Biochemist: The target is the transcriptional regulator SlyA: MNTEYKNFSKMLHLTSRALRMAIDRRLKYLGLSQASWVAVAAIAGAESPLSQSELAQRLGVEGATVVTMVDRLVKIGLVLRIPTPADRRKKLLVVTDEGKTLYEKVRTEADALGKEILEDVDARDMQVAMRVLEKVYNATETLT

The starting design is a 66-residue minibinder: SEEAERAVSIGFAVFFFLLLNEGSGEASPEDRRRYRRLANFGLAVFFRGLAELAGGNDPERFFRFM

Modelled complex:
Amino acid sequence: MNTEYKNFSKMLHLTSRALRMAIDRRLKYLGLSQASWVAVAAIAGAESPLSQSELAQRLGVEGATVVTMVDRLVKIGLVLRIPTPADRRKKLLVVTDEGKTLYEKVRTEADALGKEILEDVDARDMQVAMRVLEKVYNATETLT
Amino acid sequence: SEEAERAVSIGFAVFFFLLLNEGSGEASPEDRRRYRRLANFGLAVFFRGLAELAGGNDPERFFRFM
């Protein structure tokens, strides 16, 4: 039995949960579920506008689930579906002005929390941590 | 379930840390592509965990988390 593996898994979960709770407390005033503002951040942060199928692939959810999610974001005024001039059936997701304001608030709170908890972490240590997480992900993808 | 809750937490943390690195001037183009892949992985893990907490891929149940 590998005690180091169990300690790593436990620390990963505890740290991740603590981080998620901390940012959730900072963003509670937005009146949105965490899933909603994470989805808006994913759409707003993309290098180029996403279709719904591209968003579904990125989020790892089924197409019907993405349609329902985007319908909700449109209804509350955070996202729009914009037809492309070349292909009217292909709609791209863009954030509204209200969605941009939300994303900026999320970025501000994320940056503030990041400074509080990561200021003293060496950038190389962070890169090593990210590589370790990627290796763990790849190893779990090769298991049955 | 505990496994779904763990997925939500870990997926969020991966996405969040990569969001923080988005503005770094130190990342190479190759590193930025790698960070985007890992951010997409984090998002997929996060939303997969949420779907499991909502009772699978039922769109109406998933709507509760929106």
């Amino acid at each position: 039995m590998n005690t180091e593996y169990k300690n790593f898994s436990k620390m990963l979960h505890l740290t991740s949960r603590a981080l998620r709770m901390a940012i959730d407390r900072r963003l509670k005033y937005l009146g949105l579920s965490q899933a909603s503002w994470v989805a808006v951040a994913a759409i707003a942060g993309a290098e180029s506008p996403l279709s719904q199928s591209e968003l579904a692939q990125r989020l790892g959810v089924e197409g019907a689930t993405v349609v329902t999610m985007v319908d909700r974001l449109v209804k509350i005024g955070l996202v729009l579906r914009i037809p492309t001039p070349a292909d009217r059936r292909k709609k791209l997701l863009v954030v509204t002005d209200e969605g941009k304001t939300l994303y900026e608030k999320v970025r501000t709170e994320a940056d503030a929390l990041g400074k509080e908890i990561l200021e003293d972490v060496d950038a190389r240590d962070m890169q090593v941590a990210m590589r370790v997480l990627e290796k763990v992900y790849n190893a779990t993808e090769t298991l049955t | 379930s505990e496994e779904a809750e763990r997925a939500v937490s870990i997926g969020f943390a991966v996405f969040f840390f990569l969001l923080l690195n988005e503005g770094s001037g130190e990342a190479s183009p190759e590193d930025r592509r790698r960070y985007r892949r890992l951010a997409n992985f984090g998002l997929a893990v996060f939303f997969r965990g949420l779907a499991e907490l909502a009772g699978g891929n039922d769109p109406e149940r998933f709507f509760r988390f929106m």

Where do they meet?

Structural biologist: Binder helix 1 lies against target residues including Arg20, Trp37 and Ala110. Helix 2 reaches the target's Val38, Leu59 and Tyr137, while helix 3 and the tail meet its Thr65, Met69 and Arg72. All structures and outcomes here are computed predictions, not assay results.

Biochemist: Binder Phe47, in helix 2, rests against target Val38, Ala39 and Leu59. Is Phe47→Val an improvement or a regression?

Structural biologist: A predicted regression, so the start remains the parent sequence, the best design so far. The variant cannot be placed reliably; valine is probably too short to fill this hydrophobic patch.

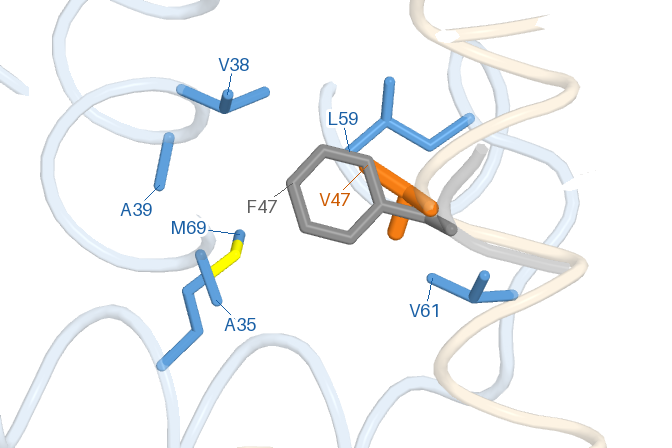
Phe47→Val near target Val38, Ala39 and Leu59, with the old side chain gray, the new one orange and target residues blue. Only one of the repeated predictions is pictured each time, with dashes for its possible hydrogen bonds; the description keeps to bonds found in a majority of the models.

Biochemist: In helix 1, binder Phe12 contacts target Leu19, Arg20, Ile23, Gln34, Trp37 and Val38. Is Phe12→Asn better, worse or equivalent?

Structural biologist: Worse, by prediction, with no dependable binding pose. A small polar amide presumably cannot replace the ring's broad nonpolar surface.

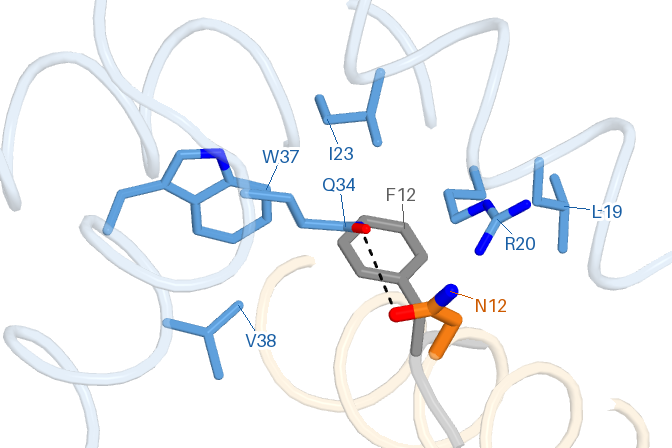
Phe12→Asn among target Ile23, Trp37 and Val38.

Biochemist: Binder Phe17, also in helix 1, touches target Leu19 and Leu118. Would Phe17→Ile make a poorer binder?

Structural biologist: No, it is predicted to be about as good, and ties leave the parent sequence unchanged. Isoleucine keeps only target Leu19, which binder Phe12 stops touching. The ring seems dispensable here.

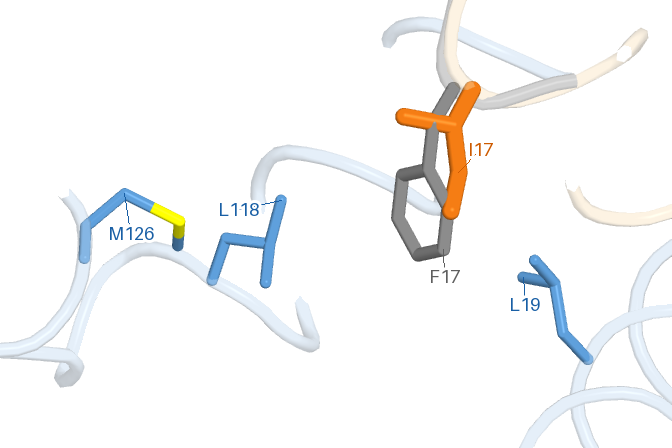
Phe17→Ile beside target Leu19 and Leu118.

Biochemist: Binder Ser9, in helix 1, meets target Ser16 and Arg17 and hydrogen-bonds to Arg20. How does Ser9→Leu rank?

Structural biologist: Below the parent sequence in predicted binding. Its placement is uncertain, but a side chain unable to hydrogen-bond may suit these polar neighbours poorly.

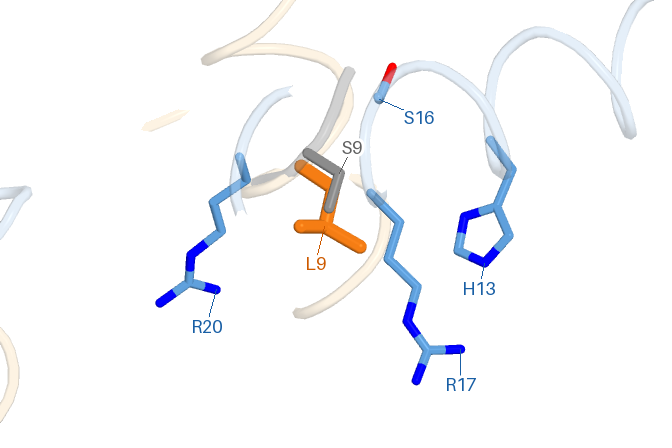
Ser9→Leu near target Ser16, Arg17 and Arg20.

Biochemist: Binder Phe46, in helix 2, lies on target Ala35 and Val38. Is Phe46→Tyr beneficial, detrimental or neutral?

Structural biologist: Beneficial in the predictions, so it enters the parent sequence. Tyrosine keeps those contacts, meets target Gln34, and hydrogen-bonds to Gln34 and the Ala35 backbone. Those bonds plausibly outweigh contacts lost between binder Phe12 and target Leu19, and between binder Leu19 and target Arg107.

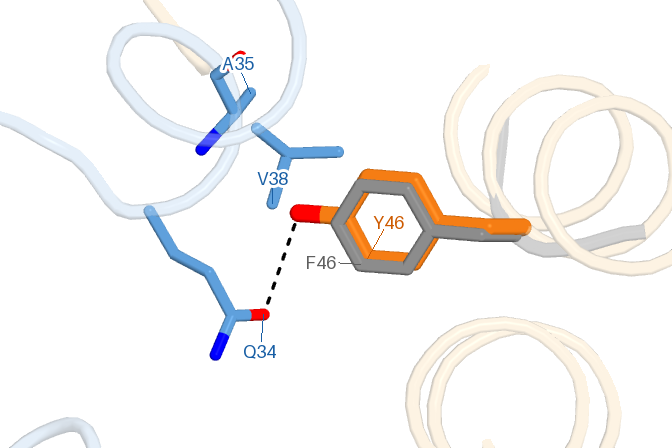
Phe46→Tyr with target Gln34, Ala35 and Val38.

Biochemist: Binder Phe47 now touches target Met69 as well as Val38, Ala39 and Leu59. Is Phe47→Asp an improvement or a regression?

Structural biologist: A large predicted regression, without a trustworthy pose. Like valine, aspartate gives up bulk, and it would probably also bury a charge among nonpolar groups.

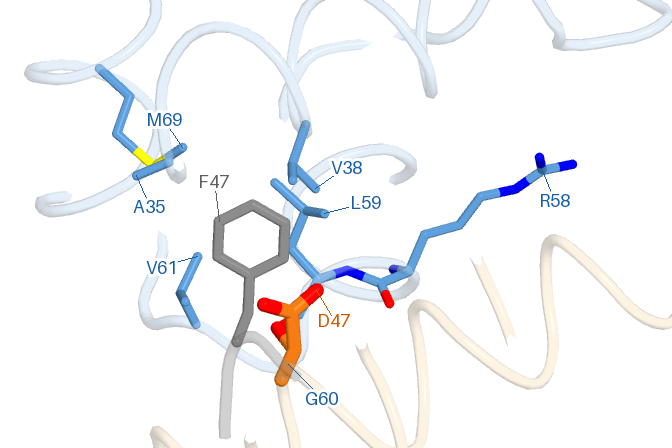
Phe47→Asp near target Val38, Leu59 and Met69.

Biochemist: Binder Phe41, in helix 2, has no consistent target contact in this parent sequence. Is Phe41→Arg better, worse or equivalent?

Structural biologist: Equivalent, as computed. Arginine contacts and hydrogen-bonds to target Tyr137 and forms a salt bridge with Glu141. The cost of shedding water may cancel the gain, and binder Met66 also loses target Leu73.

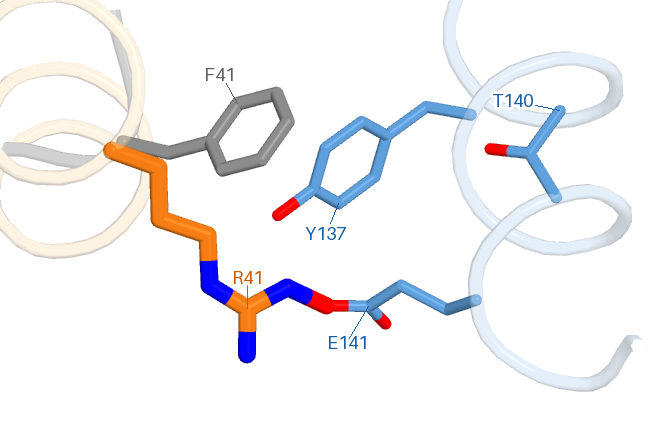
Phe41→Arg beside target Tyr137 and Glu141.

Biochemist: Binder Phe12 still sits among target Arg20, Ile23, Gln34, Trp37 and Val38. Would Phe12→Tyr make a poorer binder?

Structural biologist: Yes, it is expected to. Tyrosine retains those contacts and hydrogen-bonds to target Asp24, while binder Ile10 loses target His13. Accommodating the hydroxyl may cost more than its bond repays.

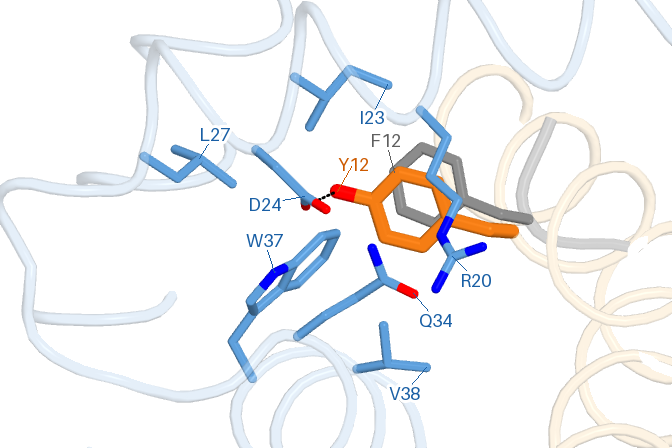
Phe12→Tyr among target Ile23, Asp24 and Trp37.

Biochemist: Back at binder Ser9, next to target Ser16 and Arg17 and bonded to Arg20, where does Ser9→His rank?

Structural biologist: Level with the parent sequence, by prediction. Histidine preserves those interactions and also leans on Arg20. Binder Arg48 gains target Gly60, while binder Glu5 loses its salt bridge to target Arg20. Given the leucine trial, hydrogen bonding seems to matter more than small size.

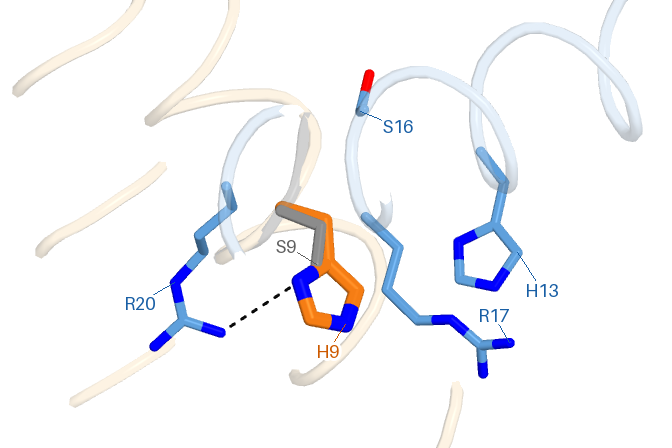
Ser9→His near target Ser16, Arg17 and Arg20.

Biochemist: Binder Val8, in helix 1, rests on target Arg20. Is Val8→Asp beneficial, detrimental or neutral?

Structural biologist: Strongly detrimental in the predictions, and no reliable pose emerges. Although aspartate could attract arginine, nonpolar packing may matter more here; aspartate also tends to destabilize helices.

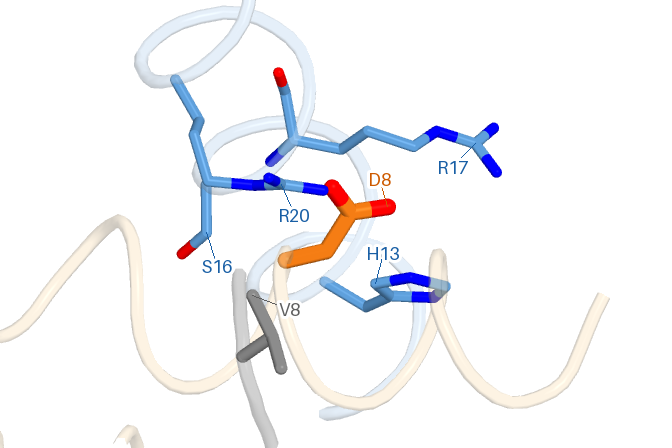
Val8→Asp, laid onto the earlier design's pose, near target Arg17 and Arg20.

Biochemist: Binder Leu38, in helix 2, contacts target Tyr137. Is Leu38→Phe an improvement or a regression?

Structural biologist: Neither; modelled binding is on par. Phenylalanine keeps target Tyr137 and adds Glu134, suggesting leucine already supplies enough nonpolar surface.

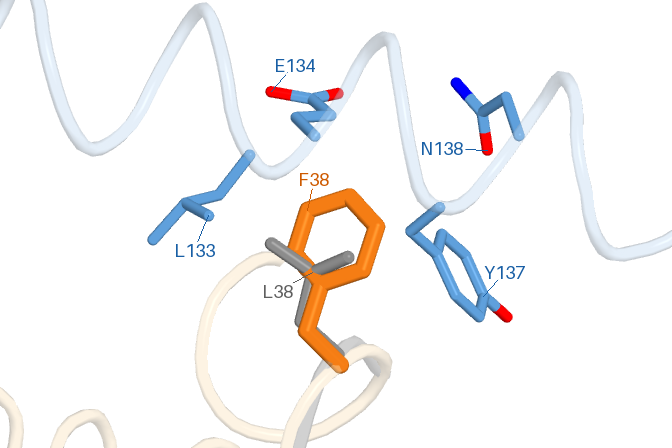
Leu38→Phe beside target Glu134 and Tyr137.

Biochemist: In helix 3, binder Phe63 meets target Thr68 and Arg72. Is Phe63→Leu better, worse or equivalent?

Structural biologist: A better predicted binder, and the substitution is carried forward. Leucine touches the same residues, while binder Arg48 gains a hydrogen bond to the target's Gly60 backbone and binder Pro59 reaches target Thr68. The smaller side chain may let its neighbours settle closer.

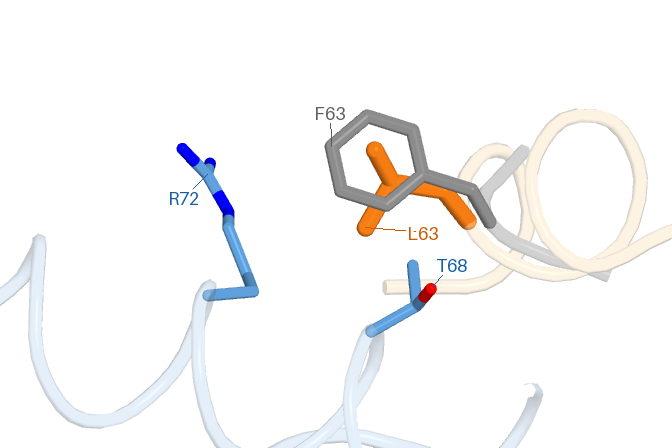
Phe63→Leu with target Thr68 and Arg72.

Biochemist: Suppose binder Leu38, still against target Tyr137, undergoes Leu38→Asp. Is the binder poorer?

Structural biologist: Yes, according to the predictions. Aspartate touches and even hydrogen-bonds to Tyr137, but binder Leu20 loses target Ala110. Since phenylalanine is tolerated, this spot likely prefers a nonpolar group to an acid near target Glu134.

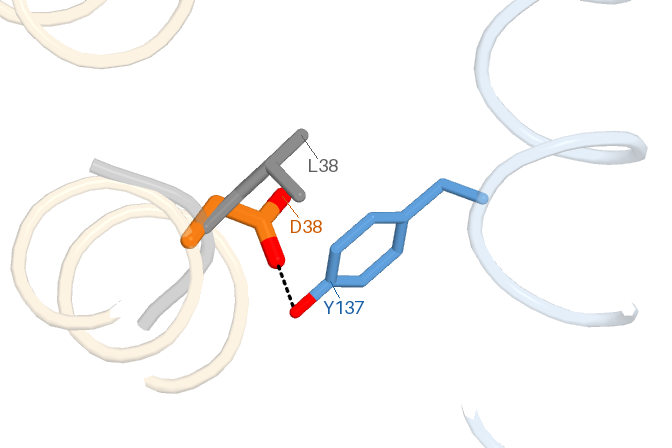
Leu38→Asp beside target Tyr137.

Biochemist: The binder's terminal Met66 touches target Ala35, Ser36, Met69, Arg72 and Leu73, and its backbone hydrogen-bonds to Ser33 and Ser36. How does Met66→Phe rank?

Structural biologist: Level with the parent sequence, as computed. Phenylalanine loses target Arg72 and Leu73; binder Phe47 loses target Met69, and binder Pro59 loses target Ala64 and Thr65. The backbone bonds persist, which may explain the tolerance.

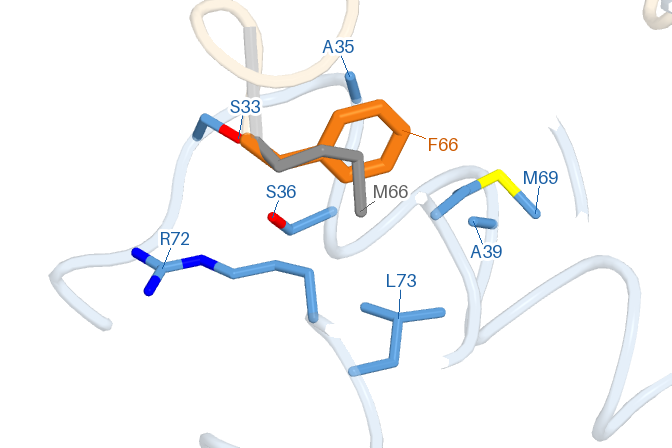
Met66→Phe among target Ser33, Ser36 and Met69.

Biochemist: Binder Ile10, in helix 1, contacts target Leu12 and His13. Is Ile10→Trp beneficial, detrimental or neutral?

Structural biologist: Neutral, by prediction. Tryptophan keeps only target Leu12, so its extra bulk apparently finds nothing useful to cover.

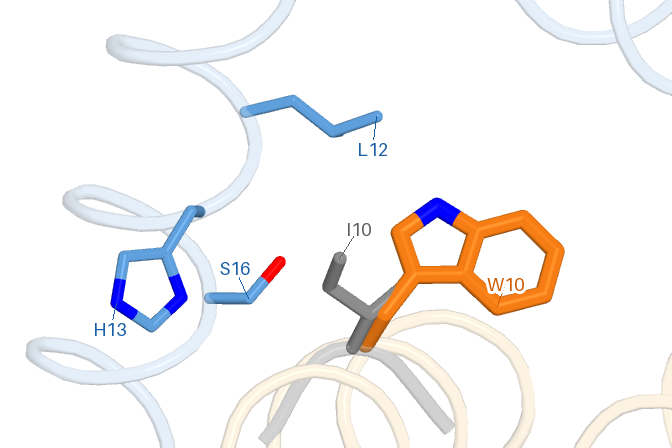
Ile10→Trp near target Leu12 and His13.

Biochemist: Binder Arg37, in helix 2, only grazes target Tyr137. Is Arg37→Gly an improvement or a regression?

Structural biologist: Neither; expected binding is similar. Glycine is just as peripheral, though binder Arg48 loses its bond to target Gly60. The removed side chain probably contributes little to the interface.

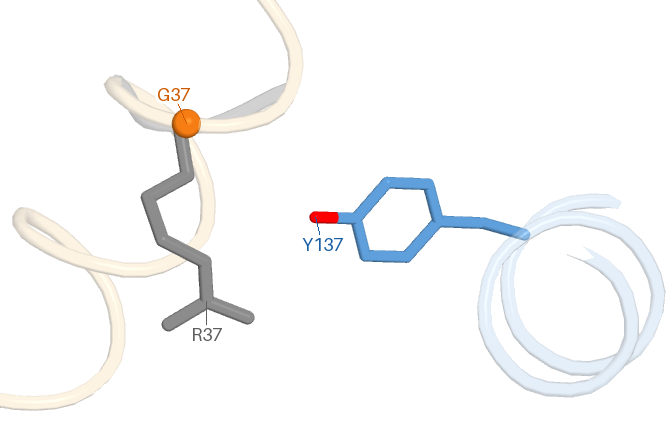
Arg37→Gly near target Tyr137.

Biochemist: Binder Leu19, in helix 1, scarcely reaches target Tyr103 and Arg107. Is Leu19→Trp better, worse or equivalent?

Structural biologist: Better in predicted binding, and it is kept. Tryptophan lies against target Trp37, Tyr103, Arg107 and Ala110 and hydrogen-bonds to Tyr103. The backbones of binder Trp19 and Leu20 bond to target Arg107, although binder Phe15 loses target Ala41. The indole likely fills space that leucine leaves open.

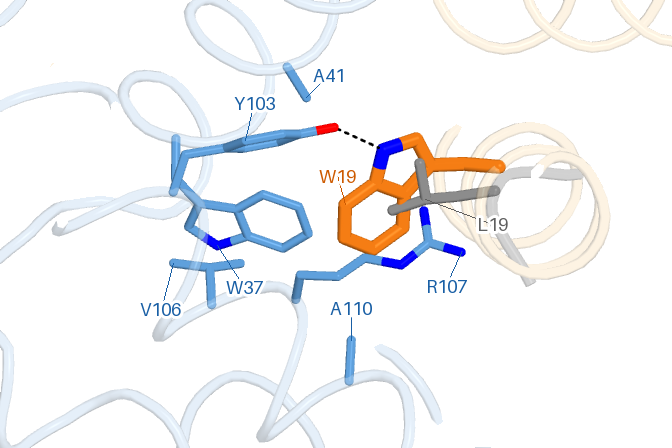
Leu19→Trp among target Trp37, Tyr103, Arg107 and Ala110.

Biochemist: Which design is best overall?

Structural biologist: The one combining Phe46→Tyr, Phe63→Leu and Leu19→Trp: SEEAERAVSIGFAVFFFLWLNEGSGEASPEDRRRYRRLANFGLAVYFRGLAELAGGNDPERFLRFM

It is predicted to bind far better than the start, with a confidently modelled interface.

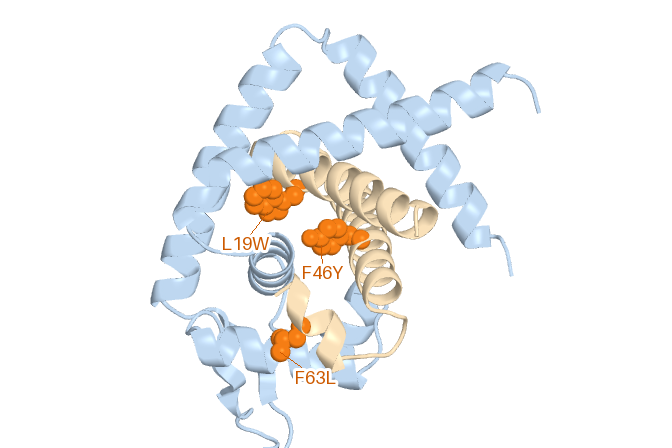
The final complex, with the target pale blue, the binder pale orange and side chains differing from the start as orange spheres.

Biochemist: So what does SlyA want from a binder?

Structural biologist: The predictions favor phenylalanine at binder positions 12 and 47, covering the hydrophobic surfaces around target Val38. They also favor rings that both pack and hydrogen-bond: binder Tyr46 against target Gln34, and binder Trp19 against target Tyr103. Elsewhere on the binder, they prefer leucine to phenylalanine at 63, valine to aspartate at 8, a hydrogen-bonding side chain at 9 and a nonpolar one at 38. Positions 10, 17, 37, 41 and 66 tolerate the substitutions tried.

They argue against shrinking binder Phe47, adding polarity at 12, leucine at 9, and aspartate at 8, 38 or 47. An added hydrogen bond or salt bridge does not by itself ensure better predicted binding.